Editing a minibinder against a thioesterase domain-containing protein

The target, from unclassified Bacillota, is shown as what may be one domain: MIRQKPSTQQGGRSVSYREHLGMVIERRGSGESVVVLDADERHLNSSGIIHGGVIMSLADTAVGVAAQTLIDLETYRTVMAQLNTSFIKAAKPGRLVARGVVTSLGRRLAFGEAEVRQGDTLVAKASGVVYIQRRQPPAGPGSSQG

The starting binder has 73 residues: MTYRELFFELFRYFDENADEDNESLDRVMSEAFSRFGKKYLGKEEDEMTDEQQEEMDQIMAIFLAMYLQYRNQ

Co-folded model of the target and the binder:
């Protein structure tokens, strides 16, 4: 099987953290998200199981994306203030699915949860607190309107 | 008021007013933004410039992360 080369390129656009890990947002909307990763040897820790950081990244993305589906992203942006992850069972190479859901939406905070599964096996549960802040408009000396 | 004084006041305000539930935390965040925006900047929220709004958002986001860490001890 041909493995994907490192994705950082000279002269092209850089790739995001999500792209580097291989995470794909399979569905999003209405305060929910599904984030998938086909994990392989790149994602292993030294003990030969899927690295906890990969599991946390799936959970973070699932909660963050779920929150963003309920927020006017033209006016606001989001920052994860806290992510608490409980690791239930080790994962091995193969398909990982993180399902995120907003449990409460306030004026300044969104609260969400995620479950990370491999098949029917629950790998991890997470909860997150998302801070909702205004985007800064483009600022320039003298004018905001070109 | 200094950032150190502001953060001390924020910790005290949250410790005295925030319960552990999500709605309480969101309410206290909104109250604190308004209260300490007025104390720190001398402005109501709708009077803040975009730069002042961003400064308050940064302060509150940093504080929230610290506060949640503090409460988990």
């Amino acid at each position: 099987m041909i493995r994907q080369k490192p994705s950082t390129q000279q002269g092209g656009r850089s790739v995001s953290y999500r792209e580097h890990l291989g995470m794909v947002i399979e569905r999003r909307g209405s305060g929910e998200s599904v984030v998938v990763l086909d994990a392989d040897e790149r994602h292993l820790n030294s003990s030969g199981i899927i690295h906890g950081g990969v599991i946390m990244s799936l959970a973070d993305t699932a909660v963050g994306v779920a929150a963003q589906t309920l927020i006017d992203l033209e006016t606001y942006r989001t920052v994860m203030a806290q992510l608490n992850t409980s690791f239930i069972k080790a994962a091995k190479p193969g398909r990982l699915v993180a399902r995120g859901v907003v449990t409460s939406l306030g004026r300044r905070l969104a609260f969400g949860e995620a479950e990370v599964r491999q098949g029917d096996t629950l790998v991890a549960k997470a909860s997150g607190v998302v801070y909702i802040q205004r985007r800064q408009p483009p600022a320039g000396p003298g004018s905001s309107q070109g | 008021m200094t950032y150190r004084e502001l953060f001390f006041e924020l910790f005290r305000y949250f410790d005295e007013n925030a319960d552990e539930d999500n709605e309480s935390l969101d309410r206290v965040m909104s109250e604190a933004f308004s209260r300490f925006g007025k104390k720190y900047l001398g402005k109501e929220e709708d009077e803040m410039t975009d730069e002042q709004q961003e400064e308050m958002d940064q302060i509150m986001a940093i504080f929230l992360a610290m506060y949640l860490q503090y409460r988990n001890q």

The site spans target strands bearing V79 to Q82, S104, L109, F111, V129, Y131, Q133 and R134, and loops bearing G106 to R108, Q136 and P137. The binder meets it with helix 2, helix 3 and the loop between them. All structures and binding effects here are computed rather than observed. Each variant is built on and compared with the incumbent, the best design so far. Residues numbered up to 73 are the binder's, and higher ones the target's.

1. N22Q and F33Y change helix 2 residues that rest on target F111 and R108, respectively. When they are applied, predicted binding weakens. Q22 adds S104 and Y33 keeps R108, but binder D57 loses its hydrogen bond to the R134 backbone. That loss may outweigh the added contact, though neither edit can be singled out.

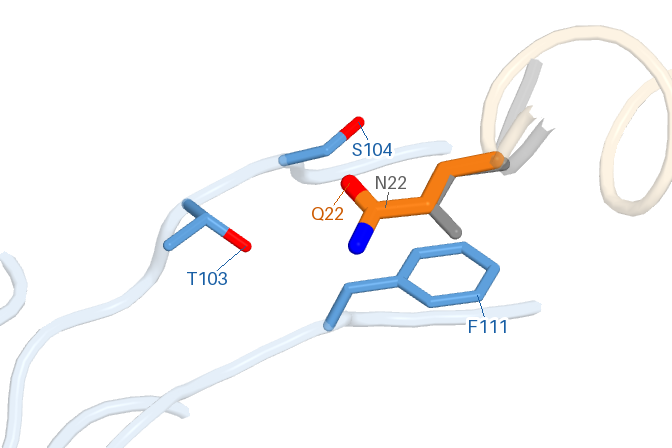
N22Q is shown beside target T103, S104 and F111, with the old side chain gray, the new one orange and target residues blue. Throughout, dashed lines are the polar contacts of just the one model drawn; the discussion ignores those that don't recur across predictions.

2. F33V shrinks the side chain against R108, E45D shortens a loop residue salt-bridged to R107 and R108, and Q53I replaces a helix 3 contact with R134. Modelled binding is impaired. V33 still meets R108, but D45 and I53 hold no steady contact, and binder E54 loses its hydrogen bond to Q136 while M60 leaves Y131. Aspartate may be too short to reach the arginines.

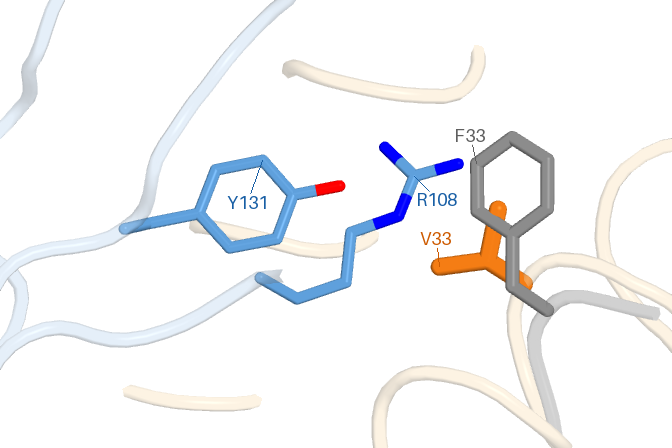
F33V is shown with target R108 and Y131.

3. R12E reverses a charge on helix 1, off the interface, while Q53I again replaces the contact with R134. Predicted recognition of the target is intact. E12 stays clear and I53 now lies against R134, so isoleucine appears tolerable there.

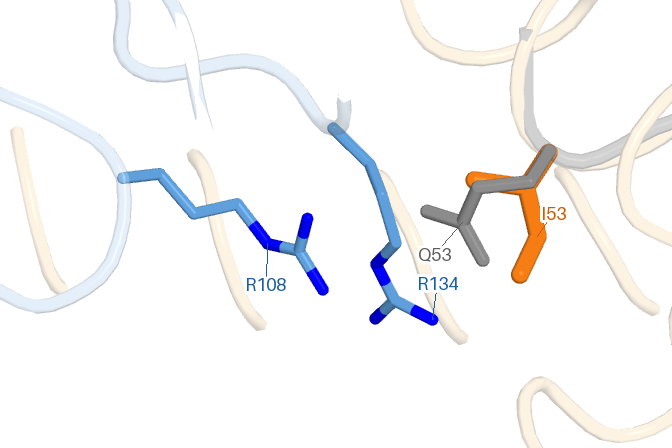
Q53I is shown with target R108 and R134.

4. S30N replaces a serine grazing R107 and R108, E31Q neutralizes a residue without steady contact, and E54D shortens one hydrogen-bonded to Q136. The prediction is a probable improvement, and this becomes the incumbent. N30 lies against both arginines and hydrogen-bonds to R108. D54 keeps contact with Q136 but loses the bond, and binder M29 leaves L109. The longer polar side chain at 30 is a plausible, unisolated source of the gain.

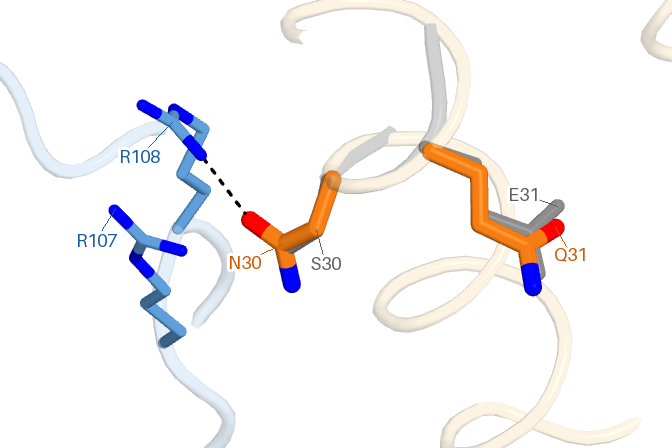
S30N and E31Q are shown with target R107 and R108.

5. E45D shortens the partner of R107 and R108, and A65W enlarges a helix 3 residue that brushes A81. So edited, the binder is expected to bind much less strongly. D45 only skims R107, and W65 gains no purchase on A81. A new salt bridge from binder D50 to R134 does not compensate. Aspartate's short reach is again suspect, and tryptophan may add to the cost.

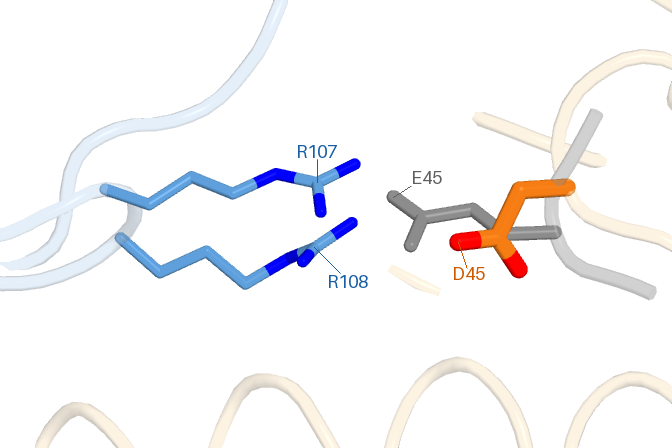
E45D is shown with target R107 and R108.

6. D50F, D54Y and M60I replace helix 3 contacts with P137, Q136 and Y131, respectively. Computed affinity goes down sharply. F50 adds R134, but Y54 trades Q136 for glancing contact with R77 and R134, and I60 nearly leaves Y131. Elsewhere, binder D57 gains a salt bridge to R108 and Q58 a hydrogen bond to Q133, while packing on L109, Q133 and R134 is lost from L25, D57 and Q53. The helices seem to sit differently, and less well.

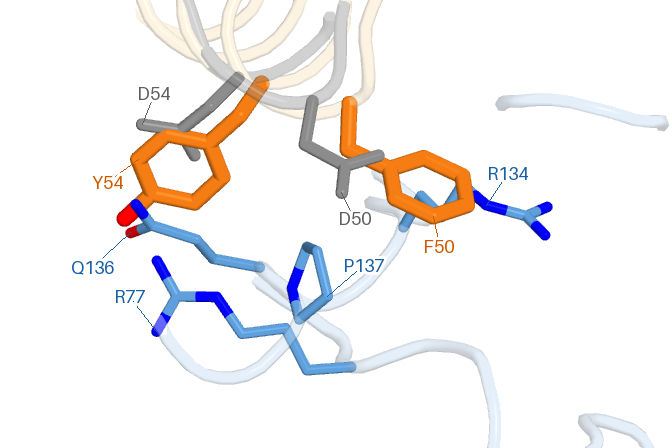
D50F and D54Y are shown with target R77, R134, Q136 and P137.

7. A61F and A65V enlarge helix 3 alanines, the first against Y131 and the second just reaching A81. Modelled binding strengthens, making this the incumbent. F61 spreads over V79, M80, A81 and Y131, and V65 settles on A81. Together they probably bury hydrophobic strand surface that the alanines left open.

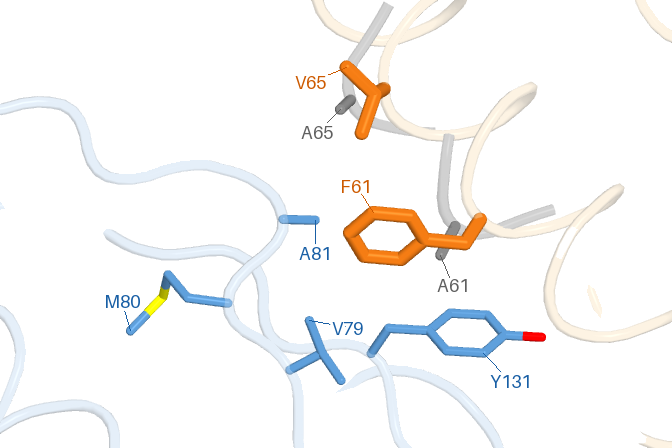
A61F and A65V are shown with target V79, M80, A81 and Y131.

8. E45K reverses the charge facing R107 and R108, E51P alters a helix 3 residue without steady contact, and L64G removes a side chain lying on A81, L109 and Y131. Predicted binding is severely impaired. No reliable bound arrangement emerges, so new contacts cannot be read. Charge repulsion, lost hydrophobic packing and helix disruption by proline or glycine could all contribute.

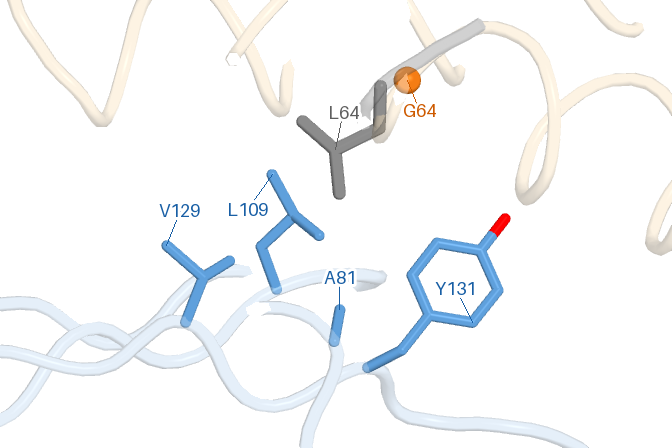
L64G is shown with target A81, L109, V129 and Y131.

9. D26E lengthens a helix 2 residue that touches G106 and L109 and hydrogen-bonds to the backbone of R107, R108 and L109. D50L replaces the contact with P137. Computed recognition is essentially intact. E26 keeps the backbone bonds but stops packing on L109. L50 adds R134 and a backbone hydrogen bond to Q136, while binder M29 leaves Y131 and Q53 leaves R134. Gains and losses may cancel, and the incumbent stays.

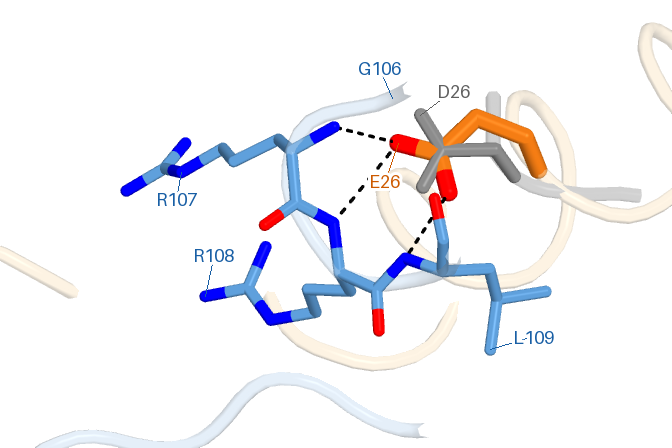
D26E is shown with target G106, R107, R108 and L109.

10. F61W enlarges the ring over V79, M80, A81 and Y131, and L68I reshapes the helix 3 contact with Q82 and V129. The prediction is a probable impairment. W61 exchanges packing on M80 for a hydrogen bond to its backbone, while I68 keeps the same partners. Either new shape may fit less well; the contacts do not settle which.

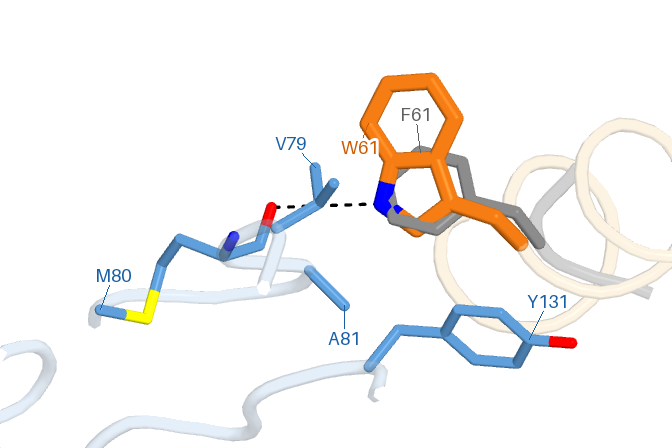
F61W is shown with target V79, M80, A81 and Y131.

11. N22P replaces the contact with F111, and K43V changes a loop residue off the interface. The binder is now expected to bind more strongly, and this becomes the incumbent. P22 touches S104 and F111, while V43 stays clear. Q22 also reached S104 in a poorer variant, so that contact is no sufficient explanation. Proline may steady the start of helix 2, though K43V could contribute.

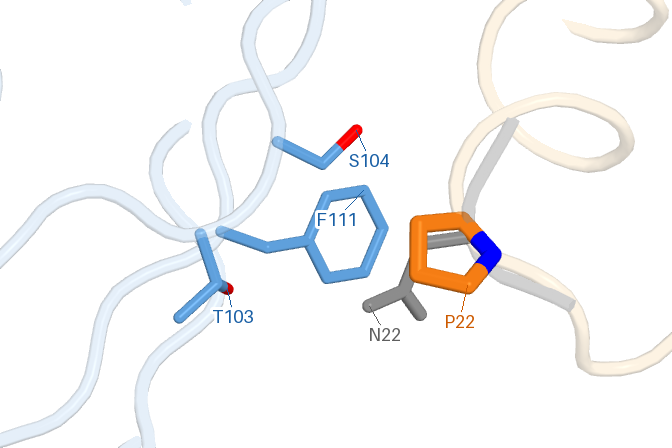
N22P is shown with target T103, S104 and F111.

12. F7L changes a helix 1 residue away from the target, and Q69E charges one that brushes Q82. Predicted affinity holds steady. L7 stays clear and E69 remains marginal, suggesting that little depends on either position.

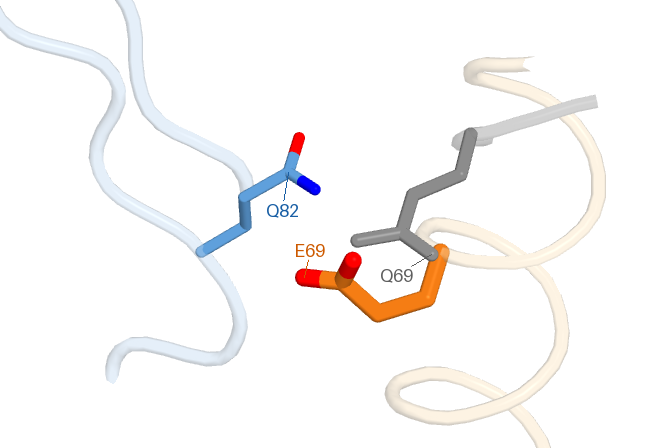
Q69E is shown with target Q82.

13. E45K reverses the charge paired with R107 and R108, and L64I reshapes the contact with A81, L109 and Y131. Modelled binding weakens. K45 puts a positive charge near both arginines, I64 only grazes the leucine's partners, and binder D26 stops packing on L109. Repulsion and looser packing are both likely costs.

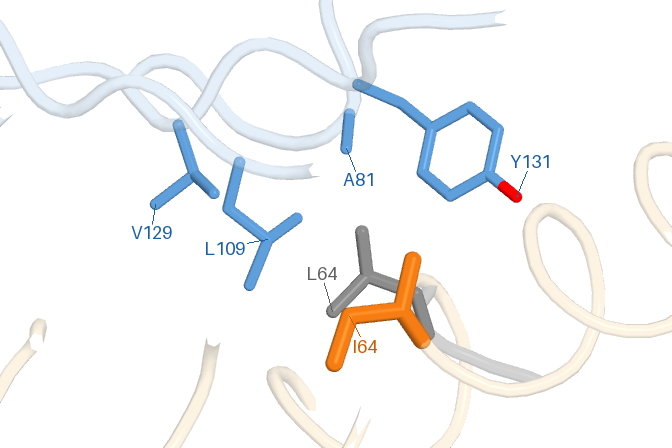
L64I is shown with target A81, L109, V129 and Y131.

14. E51D shortens a residue that now skims Q136, and Q73N shortens the binder's terminal residue, which has no steady contact. Computed binding is preserved. Neither new side chain engages the target, so the faint Q136 contact seems dispensable.

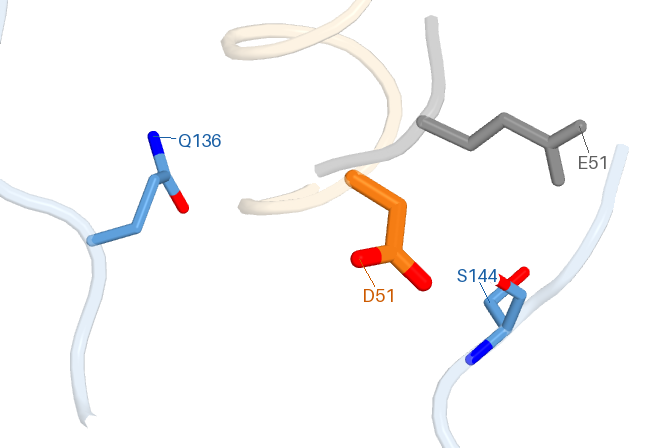
E51D is shown with target Q136 and S144.

15. L25K charges a helix 2 residue lying on L109 and F111, and E51I replaces the light contact with Q136. Predicted recognition is intact. K25 loses L109 but keeps F111, perhaps through its hydrocarbon stem, and I51 remains peripheral. The incumbent retains leucine.

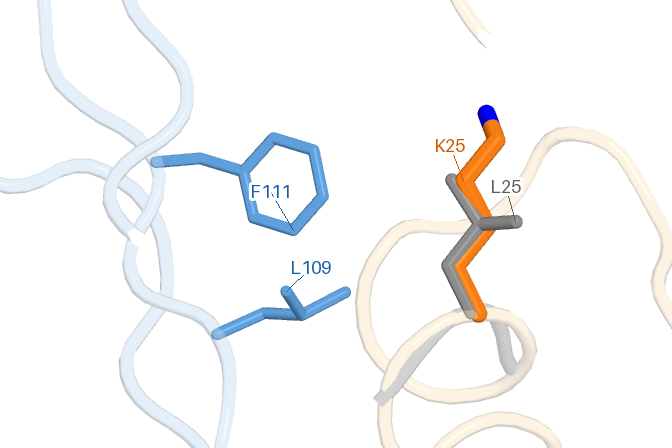
L25K is shown with target L109 and F111.

16. R27D reverses a helix 2 charge off the interface, and F61N replaces the ring covering V79, M80, A81 and Y131. The prediction is a probable impairment. D27 makes no steady contact, and N61 keeps only Y131. Uncovering the hydrophobic strand surface is the likeliest cause.

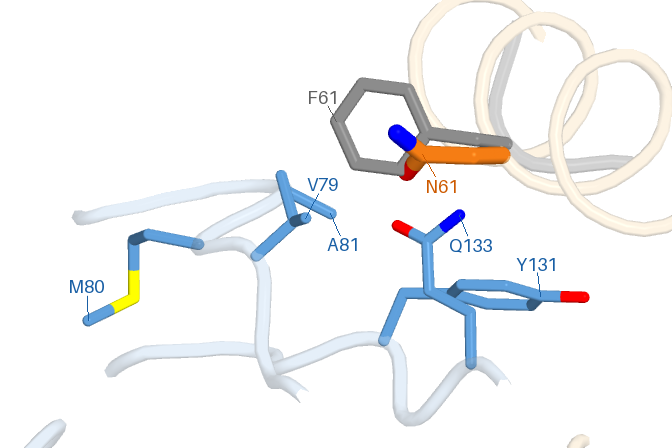
F61N is shown with target V79, M80, A81, Y131 and Q133.

17. S24N changes a helix 2 residue without steady contact, and Q53I replaces the glutamine against R134. The binder is expected to bind more strongly, and this becomes the incumbent. N24 stays clear and I53 rests on R134. The contacts do not explain the gain, especially as Q53I also appeared in a poorer variant and a neutral one.

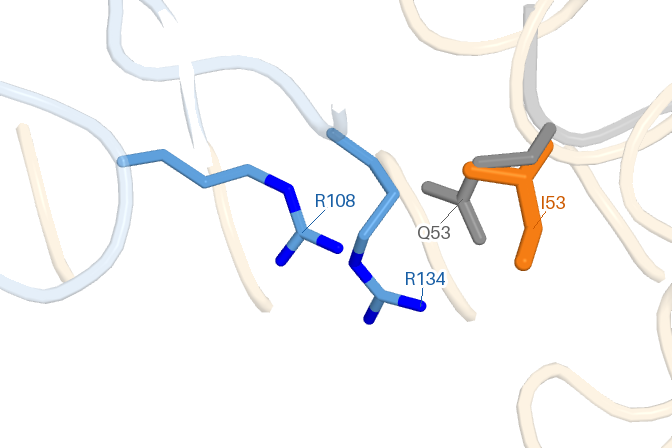
Q53I is shown with target R108 and R134.

The best design carries N22P, S24N, S30N, E31Q, K43V, Q53I, E54D, A61F and A65V. It is predicted to bind far better than the start, with a confidently modelled interface: MTYRELFFELFRYFDENADEDPENLDRVMNQAFSRFGKKYLGVEEDEMTDEQIDEMDQIMFIFLVMYLQYRNQ

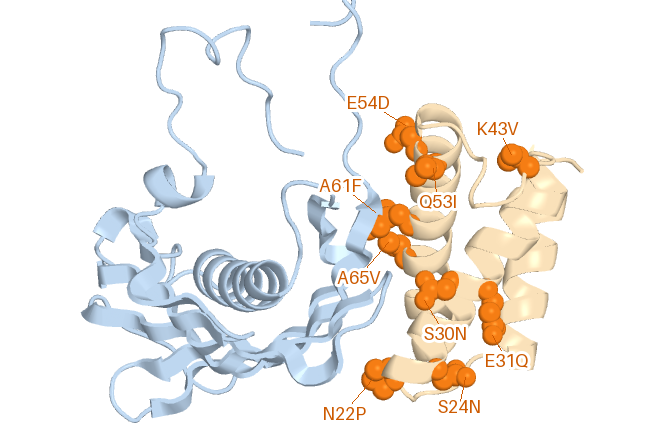
The final complex shows the target in pale blue, the binder in pale orange and side chains that differ from the start as orange spheres.

The predictions favor hydrophobic cover over the target's strands. On helix 3, that means phenylalanine at 61 across V79 to A81 and Y131, methionine at 60 on Y131, leucine at 64 and valine at 65 on A81, and leucine at 68 on Q82 and V129. On helix 2, P22, L25 and M29 cover the surface around F111 and L109, although 25 tolerates lysine.

At the target's R107 and R108 loop, the predictions favor an acid at 26 for the backbone, asparagine at 30, phenylalanine at 33 and the reach and charge of glutamate at 45. D57 bonds to Y131 and the R134 backbone, while D50, I53 and D54 line the stretch from R134 to P137.

Since every variant combines edits, the cautions are provisional. The predictions disfavor aspartate or lysine at 45, asparagine or tryptophan at 61, glycine or isoleucine at 64, tryptophan at 65, and aromatics at 50 and 54 combined with isoleucine at 60.